Designing a nanobody against an alphaproteobacterial SCP domain-containing protein

A loop tyrosine, ringed by side chains from all three CDRs of the starting nanobody, marks this site on an SCP domain-containing protein from Alphaproteobacteria. Every structure and outcome here comes from a computed prediction of the interface, and none is measured.

Target sequence: MSRQWARRVLGVVLLASAPAIMGASDFTGRFEQRVLAAHNRERSALGIAPLRWDPALAASARLWAAHLSASGRFEHAPERADEPQGENLWAGTRGYYGLEAMVDGWVREKRYFRPGTFPHNSTTGRVEDVGHYTQLVWRETRRVGCALASGTREDVLVCRYSEAGNYIGERPF

Starting nanobody: QLQLVESGGGLVQAGGSMRLSCAASRNFSSLPVGWHRQAPGKQRELVAKISGGSTKYADSVKGRFTISRDNTKNTVYLQMNSLKVEDTAVYYCAAYRIRRFETYWGQGTQVTVSS

The predicted pose of the binder on its target:
């Protein structure tokens, strides 16, 4: 099914539409609450302390999400000197996935996860098959901030994490 | 390509002190850096890590070892005090590109603590 399904986006109304019937703070609160709850559902199931929302991480995620959406590229941001941040990326057909489904895409990597010292946590032999999950459940990570950008054909979710996870020689939990 | 070179290792008596240095061929101030060690017959383990302004230490070295960074010299240090025979190992410097699952390693420097 085409991602370009002719959504007559009431774009101006989206600035003021269904989320706009609900104020901008209500939309932001729902986005933040849902993404955070999805992370913390899995962390709670493992007995790991919950993440807290960090507006600065969300702002940095927003800049990168906007870049990916505008460029059509799907790639991690360059590492930055001022604060190391972990990063999870998700992209999919515009309008087809809810926020919980996007985060669940990372949680489902659990099926390949084995306990141990990073990067030796994948039953497939490839750390890339579990690397979003290991960041999501990284015990020492305390903060998360995310942003969603919608391009022509895709929605892109960027989440940033601090303390960053996925360090070689450390255990996720 | 980033290259790391450790120096400062050698022989030291228990209770002594030693400082290791990790110099980089390029600016690595944007990357977290860690010291790892590998004793004979053991797996390589994290000793200390510096990431932005935060530091982390293995429990076995807390209070005895200090990691620090001098960006003007493009160098990371490990100050090791109150050394024990158990600290004997090859010490490796690592710089991390965490998003890419990549680590740059030095060649290592031997630290031998004699009783």
């Amino acid at each position: 099914m085409s991602r370009q399904w002719a959504r007559r986006v009431l774009g101006v109304v989206l600035l003021a539409s269904a989320p706009a019937i609900m104020g901008a703070s209500d939309f932001t609160g729902r986005f933040e609450q849902r993404v955070l709850a999805a992370h913390n559902r899995e962390r709670s199931a493992l007995g790991i302390a919950p993440l807290r929302w960090d507006p600065a991480l969300a702002a940095s995620a927003r800049l990168w999400a906007a870049h990916l959406s505008a460029s059509g590229r799907f790639e991690h941001a360059p590492e930055r000197a001022d604060e190391p941040q972990g990063e999870n990326l998700w992209a999919g057909t515009r309008g087809y996935y809810g926020l919980e489904a996007m985060v669940d895409g990372w949680v489902r990597e659990k099926r390949y996860f084995r306990p141990g010292t990073f990067p030796h946590n994948s039953t497939t032999g490839r750390v890339e098959d579990v690397g979003h999950y290991t960041q999501l459940v990284w015990r020492e990570t305390r903060r998360v901030g995310c942003a969603l950008a919608s391009g022509t054909r895709e929605d892109v979710l960027v989440c940033r994490y601090s303390e960053a996870g996925n360090y070689i020689g450390e255990r996720p939990f | 390509q980033l290259q790391l070179v450790e120096s400062g290792g050698g022989l030291v008596q228990a209770g002594g002190s030693m400082r290791l240095s990790c110099a980089a061929s390029r600016n690595f101030s944007s990357l977290p850096v860690g010291w790892h060690r590998q004793a004979p017959g053991k797996q390589r383990e994290l000793v200390a890590k510096i990431s932005g302004g935060s530091t982390k230490y293995a429990d076995s070295v807390k209070g005895r070892f200090t990691i620090s960074r001098d960006n003007t010299k493009n160098t990371v240090y490990l100050q090791m005090n109150s050394l024990k025979v158990e600290d004997t190992a090859v010490y490796y410097c690592a710089a991390y590109r965490i998003r890419r699952f990549e680590t740059y390693w030095g060649q290592g420097t031997q630290v031998t603590v004699s009783s």

Numbering runs sequentially along each chain, without an antibody scheme. The tyrosine, target Tyr167, initially meets binder Pro32, Lys49, Ser51, Tyr96 and Ile98. Binder Lys49 and Lys56 face an acidic patch, while binder Arg99 reaches into the loop around target Glu79. Each trial mutates the baseline, the best nanobody so far, and mutations carry forward only when their design replaces it.

1. The mutation p.Tyr96Arg replaces a CDR3 ring that rests against target Tyr167. It comes out behind in the prediction. The arginine hydrogen-bonds to the backbone of target Asn166 and meets Ile168, but binder positions 96 and 98 both lose Tyr167. The new polar contact probably cannot repay the lost packing.

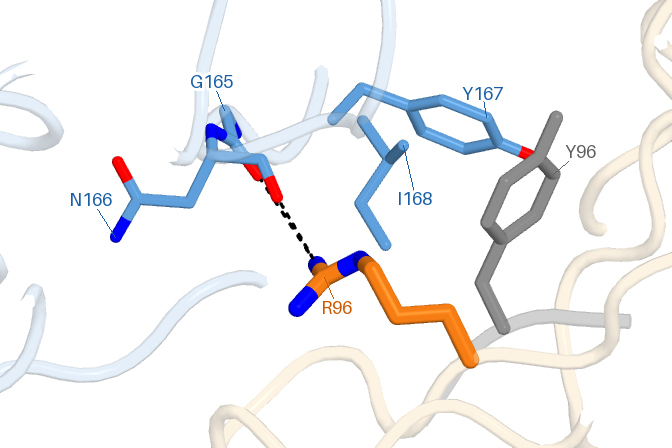
The p.Tyr96Arg site, with the old side chain gray, the new one orange, and target Gly165, Asn166, Tyr167 and Ile168 blue. The close-ups each come from a single predicted structure, whose polar contacts are dashed; the text counts only contacts that most of the models share.

2. In p.Ser30Leu/p.Leu31Lys/p.Lys56Val, the original CDR1 serine and leucine touch target Ala81 and Glu79 respectively, and the CDR2 lysine forms salt bridges with target Glu140 and Glu170. The set is predicted to impair binding severely. No reliable pose emerges, so new contacts cannot be read. Removing the salt bridges is a plausible cause, though it is not tested separately.

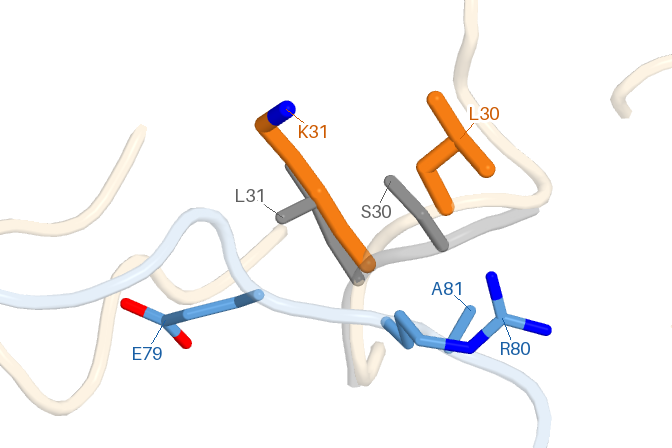
The p.Ser30Leu/p.Leu31Lys sites with target Glu79, Arg80 and Ala81.

3. The CDR3 pair p.Ile98Val/p.Phe101Leu changes an isoleucine lying on target Tyr167 and a phenylalanine among target Phe118, Val127, Glu128, Gly131 and Asn166. This design comes out ahead in the prediction and becomes the baseline. The valine keeps Tyr167 and adds a backbone hydrogen bond to target Glu79, while the leucine retains the patch except for Gly131. Smaller hydrophobic side chains may let CDR3 settle better, although neither mutation can be credited alone.

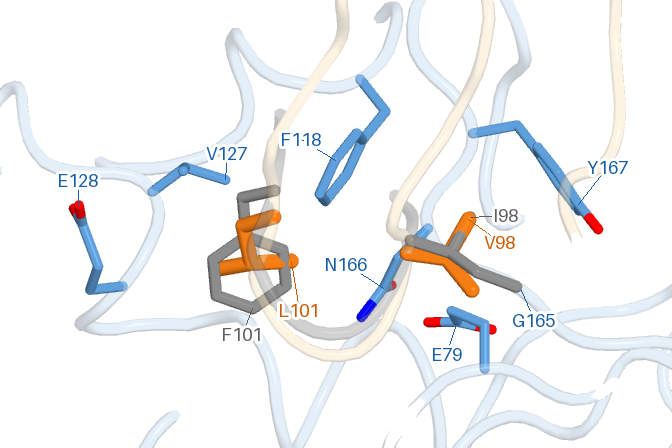
The p.Ile98Val/p.Phe101Leu sites with target Glu79, Phe118, Val127 and Tyr167.

4. With p.Ser30Tyr/p.Pro32Arg/p.Val98Tyr, the residues replaced are a serine now beside target Arg80, a CDR1 proline on target Pro84 and Tyr167, and the valine between target Glu79 and Tyr167. The prediction puts this design far behind. Binder Tyr30 adds Glu79, Arg32 bonds to the target backbone at Gly165 and Asn166, and Tyr98 leaves Tyr167 for target Pro84 and Ala164. The added bulk may unseat the loops, as binder Leu101 also loses target Phe118.

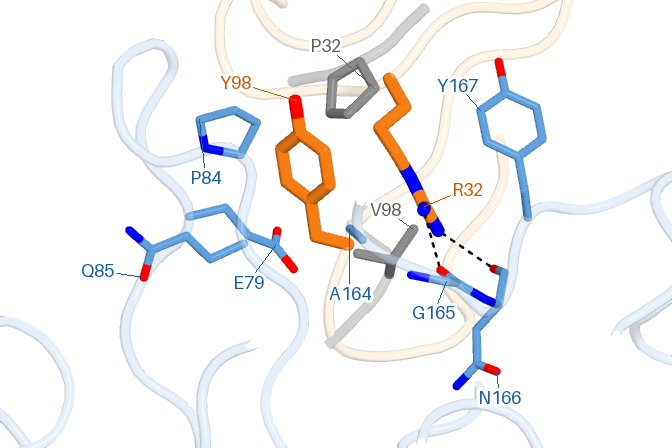
The p.Pro32Arg/p.Val98Tyr sites with target Glu79, Pro84, Asn166 and Tyr167.

5. The combination p.Ser30Thr/p.Pro32Glu/p.Val98Leu alters the same residues, which together contact target Glu79, Arg80, Pro84 and Tyr167. It is predicted to impair binding greatly. The nanobody cannot be placed with confidence, leaving no contacts to explain the result. Losing the rigid proline could disturb the shape of CDR1.

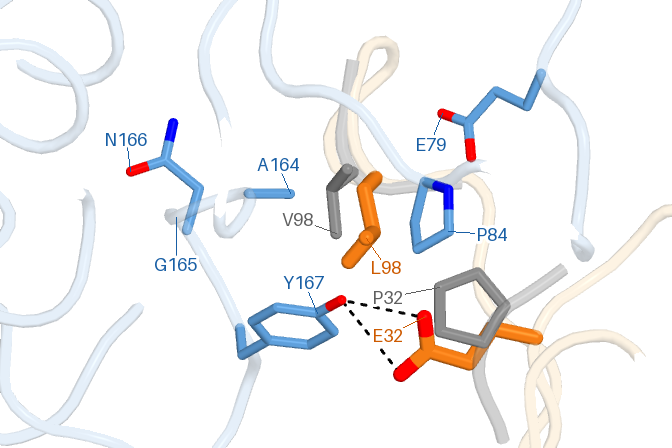
The p.Pro32Glu/p.Val98Leu sites with target Glu79, Pro84 and Tyr167.

6. The mutation p.Arg100Ser shortens a CDR3 arginine that has no consistent target partner. The variant comes out behind in the prediction. The serine only grazes target Glu79, so direct contacts offer little explanation. The positive charge may have suited the acidic surroundings in this baseline.

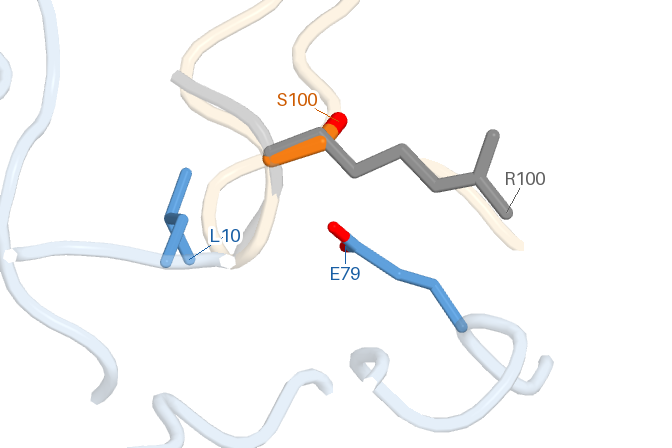
The p.Arg100Ser site with target Leu10 and Glu79.

7. In CDR2, p.Ser51Ala removes the hydroxyl from a residue now in only faint contact with target Pro84 and Tyr167. It is predicted to improve binding and joins the baseline. The alanine brushes the same residues, so the contacts do not account for the gain. A small nonpolar group may be more comfortable beside those rings.

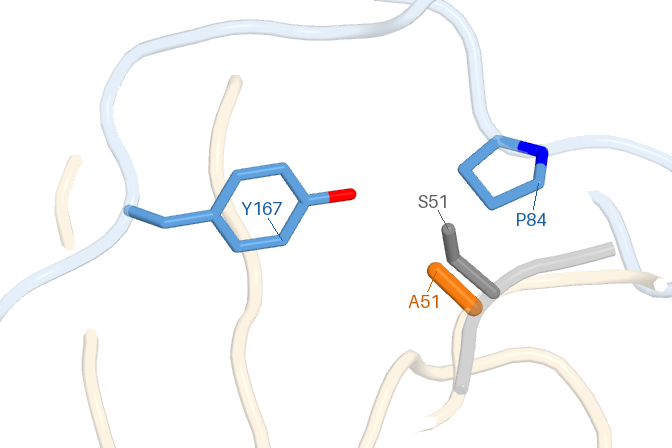
The p.Ser51Ala site with target Pro84 and Tyr167.

8. The pair p.Ser30Glu/p.Leu101Gln replaces a serine against target Arg80 and Ala81, and a leucine against target Trp5, Phe118, Val127, Glu128 and Asn166. In the prediction it falls behind. The glutamate adds contact with the like-charged target Glu79, while the glutamine keeps only Trp5, to which it hydrogen-bonds. Charge repulsion, departure from the largely hydrophobic patch, or both could be responsible.

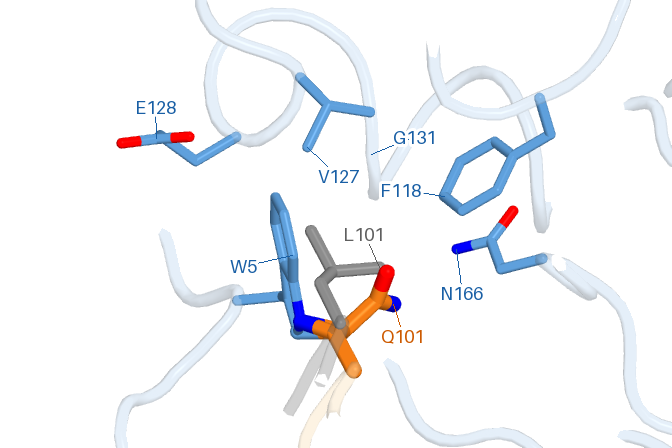
The p.Leu101Gln site with target Trp5, Phe118, Val127 and Asn166.

9. In p.Ala51Val/p.Arg97Trp, the outgoing alanine skims target Pro84 and Tyr167, and the CDR3 arginine lies along target Glu79. These mutations are predicted to impair binding. The valine presses on Pro84 and the tryptophan on Glu79, but binder Leu101 loses target Val127 and binder Trp105 loses target Ile168. Accommodating larger groups may cost packing elsewhere.

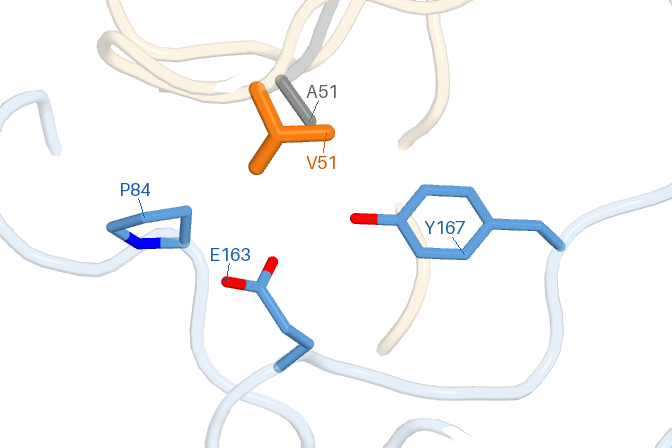
The p.Ala51Val site with target Pro84, Glu163 and Tyr167.

10. The mutations p.Ser30Tyr/p.Gly52Leu enlarge the serine on target Arg80 and Ala81 and a CDR2 glycine just within reach of target Asp82 and Pro84. The design comes out behind in the prediction. The tyrosine adds target Glu79 and the leucine rests on Pro84, gains that do not explain the setback. CDR2 may depend on the backbone freedom of glycine.

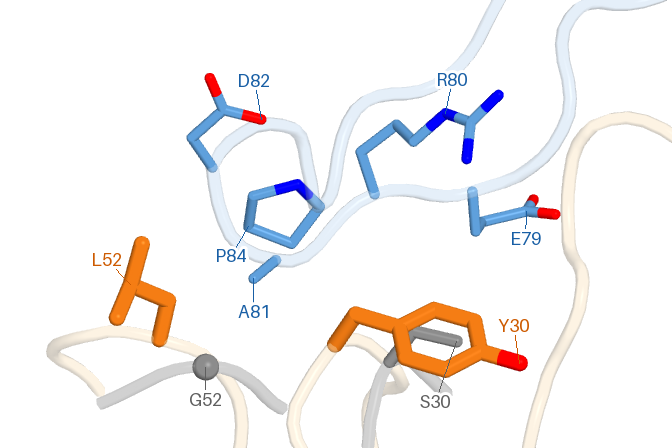
The p.Ser30Tyr/p.Gly52Leu sites with target Glu79, Arg80, Ala81, Asp82 and Pro84.

11. Within CDR3, p.Arg97His/p.Arg100Ser/p.Thr103Ala replaces the arginine on target Glu79, an arginine now brushing target His76 and the target's N-terminus, and a threonine on target Ile168. Together they are predicted to improve binding, and all enter the baseline. The histidine hydrogen-bonds to Glu79, while the serine and alanine scarcely reach the target. Binder His36, Leu46 and Ala51 gain packing on target Ile168, Gly169 and Tyr167 respectively, though CDR1 and binder Leu101 shed some contacts. The nanobody seems to sit more snugly on the tyrosine's loop. Since p.Arg100Ser alone falls behind in trial 6, it may depend on context or simply be carried by its companions.

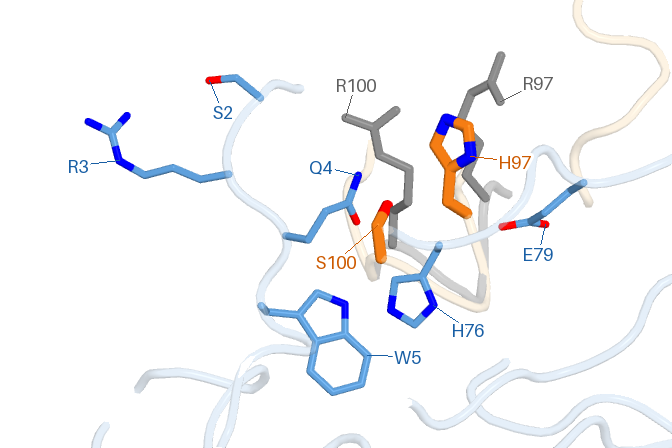
The p.Arg97His/p.Arg100Ser sites with target Ser2 to Trp5, His76 and Glu79.

12. The pair p.His97Arg/p.Val98Thr changes neighbours that both hydrogen-bond to target Glu79, with the valine also lying on target Tyr167. It lands far behind in the prediction. The arginine hardly reaches Glu79, whereas the threonine keeps the valine's contacts and adds target Asn166. Binder Ala51 loses its packing on Tyr167, and binder Tyr96 its bond to the backbone of target Ile168, suggesting a poorer fit against both target loops.

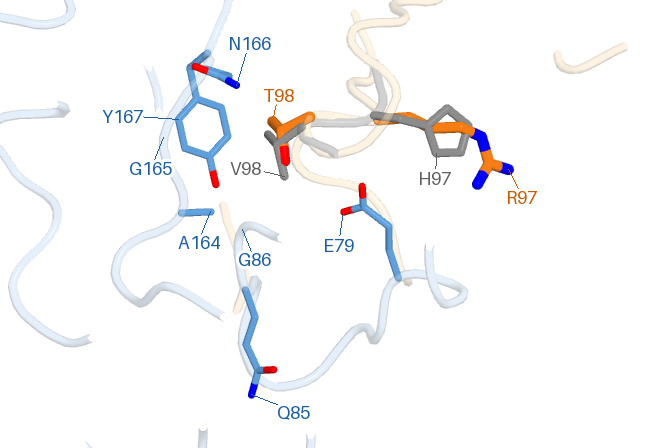
The p.His97Arg/p.Val98Thr sites with target Glu79, Asn166 and Tyr167.

13. In p.Ser30Asn/p.Pro32Ala/p.Ala103Phe, the old serine contacts target Arg80 and Ala81, the proline meets target Tyr167, and the alanine grazes target Ile168. The set is predicted to impair binding sharply. The asparagine bonds to the backbone of target Glu79, the new alanine keeps Tyr167, and the phenylalanine reaches target Phe118, Pro119 and Ile168. Binder Tyr96 again loses its hydrogen bond, perhaps because a looser CDR1 or the added ring shifts the fit.

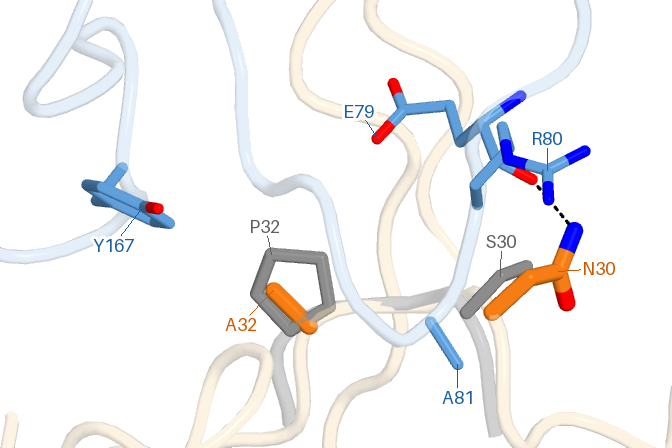
The p.Ser30Asn/p.Pro32Ala sites with target Glu79, Arg80, Ala81 and Tyr167.

14. The mutations p.Ser30Phe/p.Ser100Tyr put rings in place of one serine on target Arg80 and Ala81 and another lightly touching target His76. The prediction places the result behind the baseline. The phenylalanine keeps only Ala81, and the tyrosine hydrogen-bonds to target Arg3 and the His76 backbone. The packing gained by binder His36, Leu46 and Ala51 in trial 11 disappears, which may outweigh the new bonds.

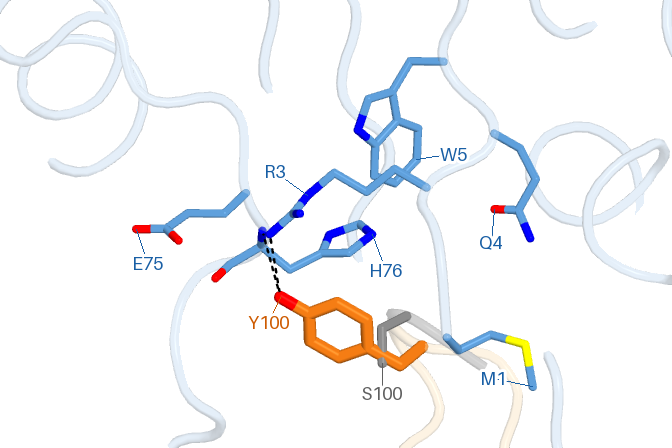
The p.Ser100Tyr site with target Arg3, Trp5, Glu75 and His76.

15. Both residues replaced in p.Pro32Met/p.Val98Asn lie against target Tyr167, and the valine's backbone bonds to target Glu79. The pair is predicted to impair binding. Those contacts survive, the methionine adds target Ala81 and Pro84, and the asparagine bonds to the target backbone at Gly165 and Asn166. Binder Ser30, however, loses target Arg80. Giving up proline's rigidity or burying a polar amide may cost more than the additions return.

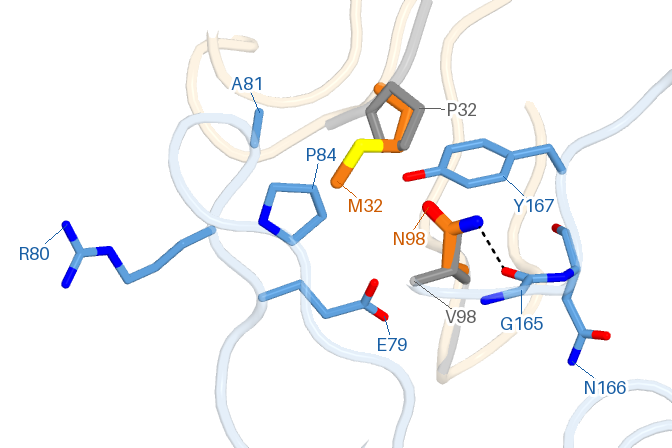
The p.Pro32Met/p.Val98Asn sites with target Ala81, Pro84, Gly165, Asn166 and Tyr167.

The best design is the baseline from trial 11, carrying p.Ser51Ala/p.Arg97His/p.Ile98Val/p.Arg100Ser/p.Phe101Leu/p.Thr103Ala. It comes out far ahead of the starting nanobody in the prediction, with a confidently modelled interface.

Final nanobody: QLQLVESGGGLVQAGGSMRLSCAASRNFSSLPVGWHRQAPGKQRELVAKIAGGSTKYADSVKGRFTISRDNTKNTVYLQMNSLKVEDTAVYYCAAYHVRSLEAYWGQGTQVTVSS

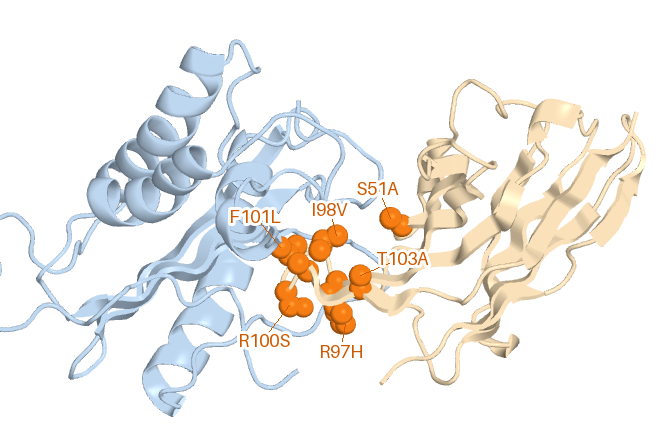
The whole final complex, with the target pale blue, the binder pale orange, and side chains that differ from the start as orange spheres.

For this target, the predictions favor a binder that surrounds target Tyr167 with compact nonpolar residues and an aromatic ring: binder Pro32, Ala51, Val98 and Tyr96. Framework His36, Leu46 and Trp105 extend that surface over target Ile168 to Glu170. Target Glu79 takes hydrogen bonds from binder His97 and the CDR3 backbone, and its loop holds binder Arg99, which no trial varies. A hydrophobic leucine at binder position 101 suits target Phe118 and Val127, while binder Lys49 and Lys56 supply positive charge to the patch formed by target Glu140 and Glu170.

The predictions disfavor arginine at binder position 96. Designs that replace binder Ser30 or Pro32, add bulk at 51 or 52, or put polar groups at 98 or 101 also fall behind, although each of these changes comes with others. Extra contacts alone are a poor guide, and the favored design uses modest side chains that preserve the fit around target Tyr167 and Ile168.